# Fitting a minibinder to a Sel1 repeat protein from Dialister

The site on this Sel1 repeat protein from Dialister posed a problem of mixed chemistry. Its helices displayed aromatic and aliphatic side chains among lysines and arginines, so a partner had to cover greasy surface while accommodating the charges around it. The starting binder was a 93-residue miniprotein. All structures and outcomes below are model predictions, untested by experiment.

Target sequence: MGIRFYQGACRNDAKALAFFREADRLGHMKAGRWIGLLYANGKGVPRDFKKAASWYKKSADKGDITATWLLGELYEKGEGLSQSYEKTFSLYQRAAERTDIIGAPAMTRLGRLYEKGLGCPKDTAKAEELYQKAAEAGYEEAKADLARLHG

Starting binder: QDLSNASPEELVKLLKETGVVSDAEYDEENNSIRYKINGHEYTGSVKIMQALFKAVGASNLKILEDKGFFRMLLRIFSDDDDYDEYFDEDFFQ

In silico complex, binder last:
């Protein structure tokens, strides 16, 4: 996972956390995703992958596609959770039901599981199909995976 | 002033005064505020807008000093489930 928050510019971390906590209290679907990201990256709070997973799940349960595949990534890496390709696959598959740009990161990640047979039988044709759909939705990372697969 | 109770009209006025949106309008039917950032239209409930202004501070001067941060929050917490290209980049600048 690359750097998701600006290094050395923490003047707004406390304000961001306060806003996200209030948005969560009001039931906003995205709040748990962003609070989880703060914990996963240690911004405004000490880094804590267990708490990140809990907050991602809260948003995922409300239908947040991005929180769903972020939780999948924690299972994939075993960060704050016991590693599980089965849970990873289920979460990526659920998020990849959205086939526009919102679901494209999940389609790409699901494709990588199929390519390597992780949590599922290996299926390179299915991986290619998922990369193509994500690339058609405009997701640049999928274009790179598709090119690599064809090279 | 406690912006958690700001009227929809006051919220629209504050949004316009920050200079971070190109347009802002109250939608009475949905009790929400529509606003534009770089030509893209977003929608946020009155309650989320009240929470946003409360969380980033009561001073208009402070909001003006941190336009990028405020604009980012307006995108992130719109009611639309929208993918933002710098979601994976450093957006707390």

Each round made replacements in the binder, working from the parent, the best design up to that point.

## Round 1: D66V

Binder loop residue D66 formed a salt bridge with target R11 and a hydrogen bond with N12. The D66V variant was predicted to bind more weakly than the parent and was set aside. It could not be placed reliably on the target. Valine can make neither polar interaction, which probably explained the loss.

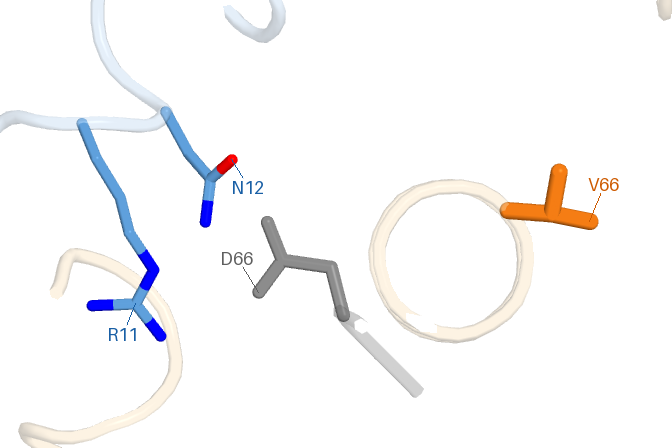
D66V laid onto the parent's pose near target R11 and N12, with the old side chain gray, the new one orange and target residues blue. Dashes in these pictures mark polar contacts in a single prediction; the text goes by what most predictions agree on, which may be fewer bonds.

## Round 2: L73F, D79N, Y83H, D88E

Binder L73, in helix 4, lay against target F19 and F20. In the loop, Y83 met target I101 and I102, D79 grazed H28, and D88 had no steady partner. Once these replacements were in, predicted affinity was much lower, and the parent stayed. No dependable pose emerged. Two hydrophobic contacts had been altered at once, and either could have mattered.

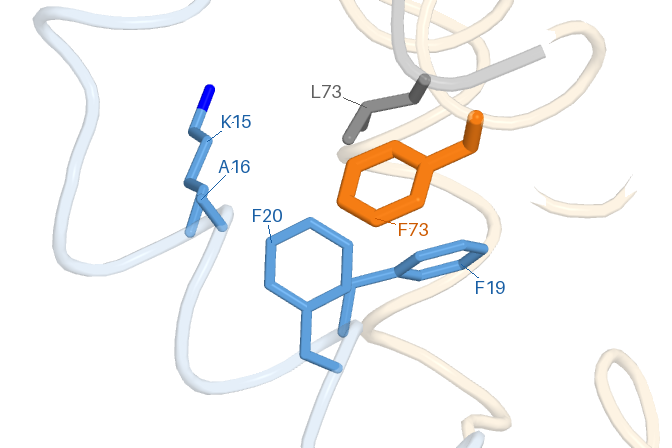
L73F with target K15, A16, F19 and F20.

## Round 3: I48T, A51M, V56I, Y83F

In binder helix 2, I48 touched target F19, A23 and H28, A51 touched E22, and the V56 backbone hydrogen-bonded to K15. Binder Y83 rested on target I101 and I102. Modeling suggested that the variant roughly retained its affinity, so the parent was kept.

The pose shifted. Binder T48 only brushed target H28 and F83 lost steady contact, while M51 reached target A23, L26 and H28 and I56 reached F19. Gains and losses may have cancelled.

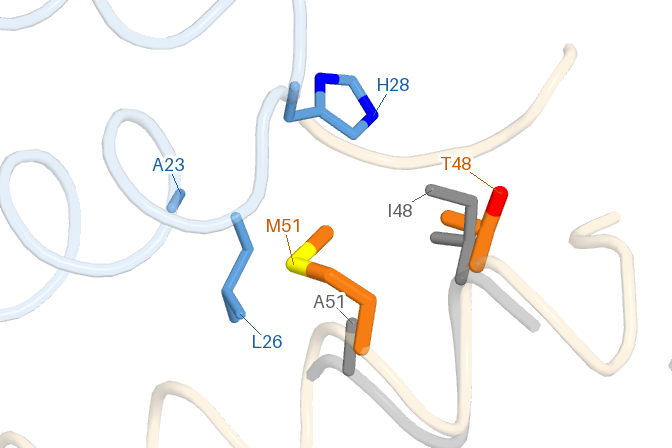
A51M and I48T near target A23, L26 and H28, with the old binder laid onto the new pose.

## Round 4: V56I, R75D, D82A, E89Y

Binder V56 made its backbone bond to target K15, and R75, in helix 4, had no steady contact. Binder loop residues D82 and E89 skimmed target I102 and R4, respectively. Following these replacements, the binder was expected to bind less tightly, and they were dropped.

In a shifted pose, binder D75 formed salt bridges with target K30 and R33, I56 met F19, Y89 met L37, and A82 remained marginal. However, binder I48 left target A23, A51 left E22, and I76 lost its backbone bond to K30. The new charge pairs apparently did not pay for the rearrangement.

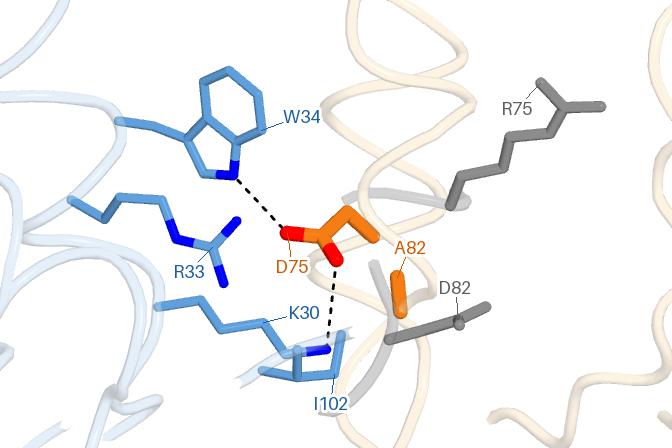
R75D and D82A with target K30, R33, W34 and I102.

## Round 5: R75Q

Binder R75 had no lasting partner on the target. Put simply, R75Q made the modelled binder stick less tightly, and the parent stood. The variant had no trustworthy pose, and the contacts did not explain why.

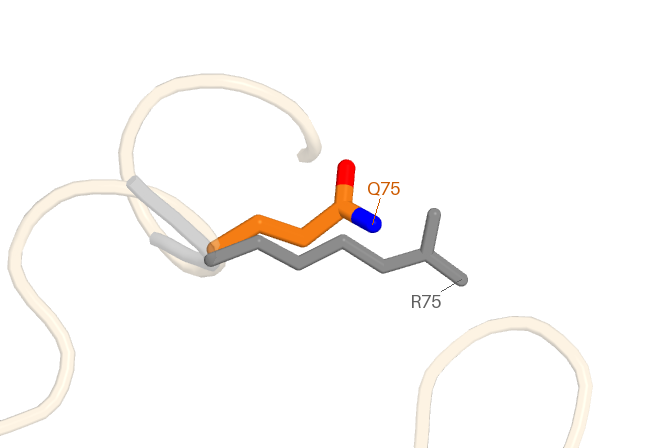
R75Q, with no target residue close enough to be drawn.

## Round 6: L52F, F87Y

Binder L52, in helix 2, touched target F19, while loop residue F87 nestled among target R33, W34, L37 and W69. Against the parent, this variant was predicted to bind more weakly and was discarded. Its placement was uncertain. Extra bulk at 52 or a hydroxyl in the largely greasy surroundings of 87 could have been responsible.

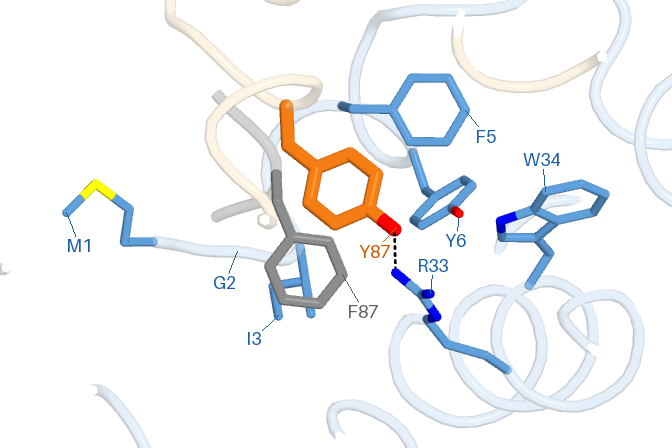
F87Y with target residues including F5, Y6, R33 and W34.

## Round 7: A55Q, F69M, D82Y, D90M

Binder A55, in helix 2, sat against target A18 and F19, and F69, in helix 4, covered N12, K15 and A16. Binder D82 grazed target I102, and D90 grazed R4 and Y6. With the replacements in place, computed affinity fell sharply, and none was kept. No binding mode was well supported. Crowding at 55 or loss of the ring at 69 was plausible, but neither was isolated.

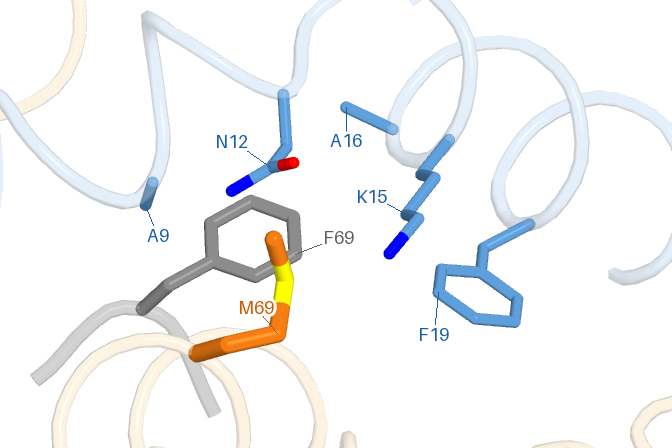
F69M with target A9, N12, K15, A16 and F19.

## Round 8: Y83F

Binder Y83 leaned on target I101 and I102. Modeling suggested that, upon Y83F, the binder lost a great deal of affinity, so tyrosine stayed. No convincing pose was found. Only a hydroxyl had been removed, and its role was not evident from the contacts. The same replacement had been tolerated in round 3, so its cost seemed to depend on the accompanying changes.

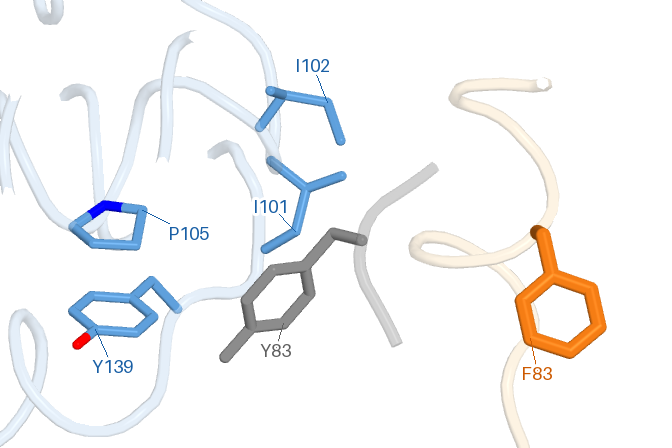
Y83F laid onto the parent's pose near target I101, I102, P105 and Y139.

## Round 9: E29K, M72F

Neither binder E29, in a loop, nor M72, in helix 4, touched the target steadily. Following E29K and M72F, the binder was predicted to bind more tightly, and it became the parent.

Binder K29 stayed out of contact, but F72 settled against target W34. Binder I76 gained target F20, while F91 left W34. Pairing two aromatic side chains was a likely source of the gain, although the replacements were not tried separately.

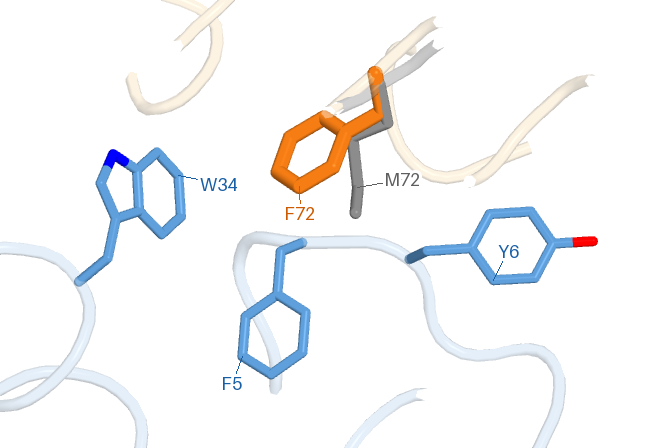
M72F with target F5, Y6 and W34.

## Round 10: L52S, E65K, F69W, Q93L

Binder L52 contacted target F19, and F69 lay over N12, K15 and A16. In the binder's loops, E65 brushed target R11 and Q93 had no steady partner. In short, this set made the modelled binder stick far less tightly, and it was abandoned. The pose was unresolved. Lost hydrophobic surface at 52, a larger ring at 69 or positive charge near target R11 could each have contributed.

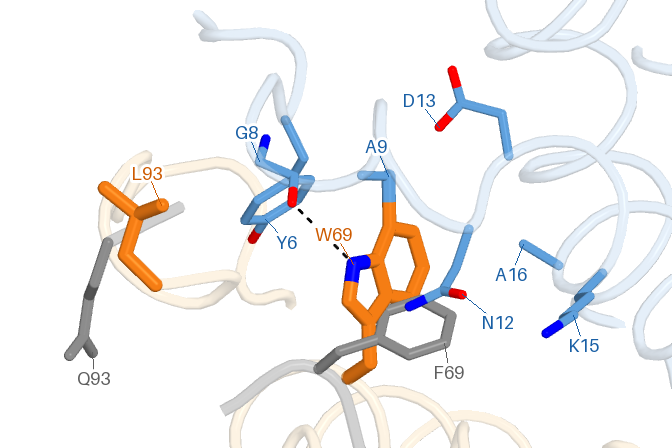
F69W and Q93L with target residues including Y6, N12, D13, K15 and A16.

## Round 11: F77A

Binder F77, in helix 4, reached target F19, F20, A23, H28, K30, A31 and W34, and its backbone bonded to H28. The F77A variant was predicted to bind far more tightly than the parent and took its place.

Binder A77 only skimmed target F19 and H28, but the pose shifted, bringing binder I48 onto target L26 and F92 onto L37 and L38. Despite its extensive contacts, the ring may have propped the binder away from a better overall fit.

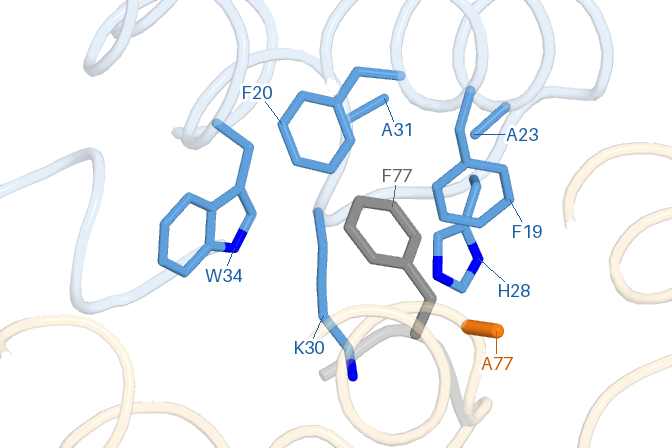
F77A with target F19, F20, A23, H28, K30, A31 and W34.

## Round 12: A51L, R75S

Binder A51 now touched target F19 and E22, and the R75 backbone bonded to K30. Once both were replaced, predicted affinity was much lower, and the parent remained.

Binder L51 traded target F19 for L26, and S75 made only glancing contact with K30. Binder I48 lost target L26 and A55 lost A18, although F72 and F91 gained F5. Leucine may have displaced its neighbors, but the lost backbone bond was another candidate.

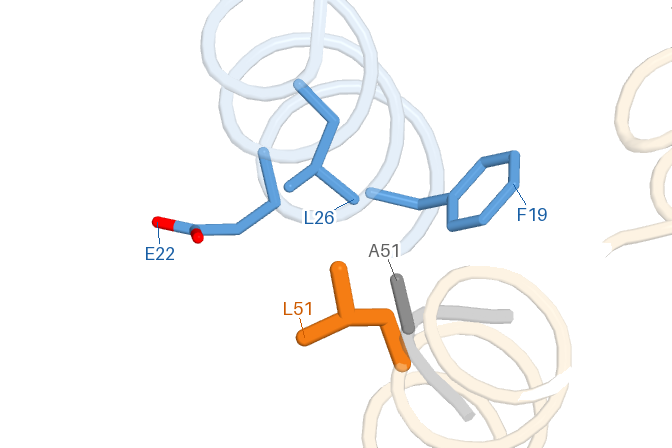
A51L with target F19, E22 and L26.

## Round 13: K62D, I76M

Binder K62, in helix 3, sat near the like charge of target R11. Binder I76, in helix 4, touched target F20 and W34, with backbone bonds to H28 and K30. Modeling suggested a large loss of affinity, and the pair was not adopted.

Binder D62 found no steady partner. M76 kept its contacts except the bond to target K30, while binder K47 left target L26 and L73 left F20. These losses may have outweighed any relief of repulsion.

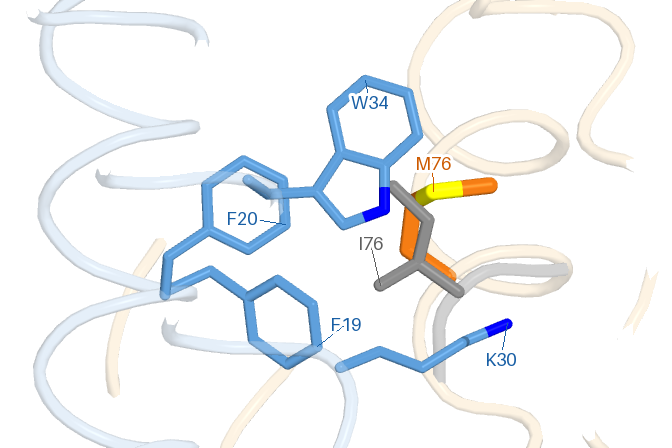
I76M with target F19, F20, K30 and W34.

## Round 14: K47L, F69Y

Binder K47, in helix 2, rested on target L26, and F69 spanned N12, K15 and A16. Following K47L and F69Y, the binder was expected to bind far less tightly, leaving the parent unchanged.

Binder L47 still met target L26. Y69 hydrogen-bonded to target D13 and kept A16, but gave up N12 and K15. The pose moved, with binder F92 leaving target L38 and F91 gaining W34. The hydroxyl may have drawn the ring off its seat, though K47L could have shared the cost.

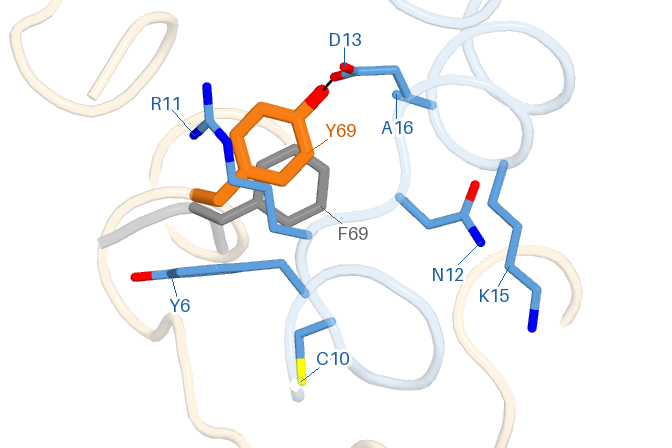
F69Y with target residues including N12, D13, K15 and A16.

## Round 15: I76S, D80S, D82E, D88Q

Binder I76 contacted target F20 and W34 and made backbone bonds to H28 and K30. In the binder's loop, D80 grazed target K30, D82 grazed I102, and D88 formed a salt bridge with R33 while touching W34. Put simply, these replacements made the modelled binder stick more tightly, and they were carried forward.

Binder S76 kept target F20, W34 and the H28 bond, while the S80 backbone now bonded to K30. E82 and Q88 were peripheral. Binder F91 gained target N12, D13 and A16, and A55 lost A18. The loop may have seated better, but no single replacement could be credited.

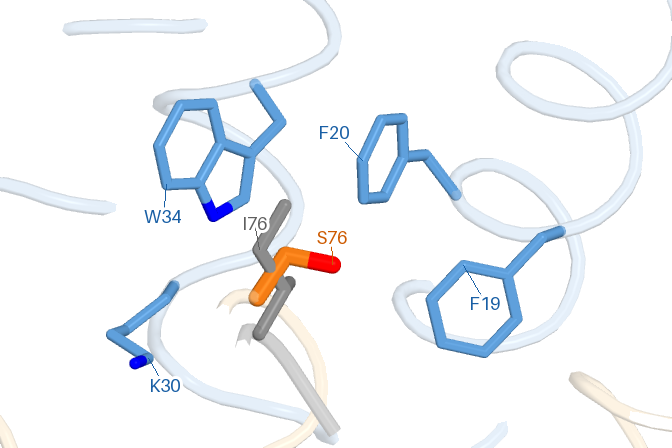
I76S with target F19, F20, K30 and W34.

## The final design

The round 15 variant was the best overall, with a confidently modelled interface and far tighter predicted binding than the start. It carried E29K, M72F, I76S, F77A, D80S, D82E and D88Q.

Final binder: QDLSNASPEELVKLLKETGVVSDAEYDEKNNSIRYKINGHEYTGSVKIMQALFKAVGASNLKILEDKGFFRFLLRSASDSDEYDEYFQEDFFQ

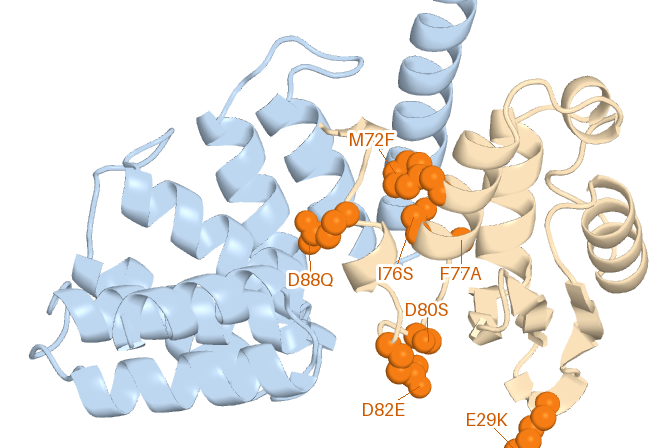
The final complex, with the target pale blue, the binder pale orange and side chains that differ from the start as orange spheres.

## What this target wants

The predictions favored aliphatic side chains at binder 48, 51, 52 and 55 around target F19. They favored phenylalanine at binder 69 over target N12, K15 and A16, at 72 against F20 and W34, and at 91 and 92 around L38. Binder 77 did much better as alanine than as phenylalanine, and serine sufficed at 76.

Polar contacts completed the modelled interface. Binder D66 bonded to target N12, D81 paired with R98, and D84 paired with K30 and R33. The backbone at binder 75, 78 and 80 engaged target K30.

The predictions argued against the lone replacements D66V, R75Q and Y83F. Changes at binder 52 and 69 also accompanied losses, though never in isolation. Neither added salt bridges nor a heavily engaged ring guaranteed tighter predicted binding, which seemed to depend more on how the helices and loop fitted together.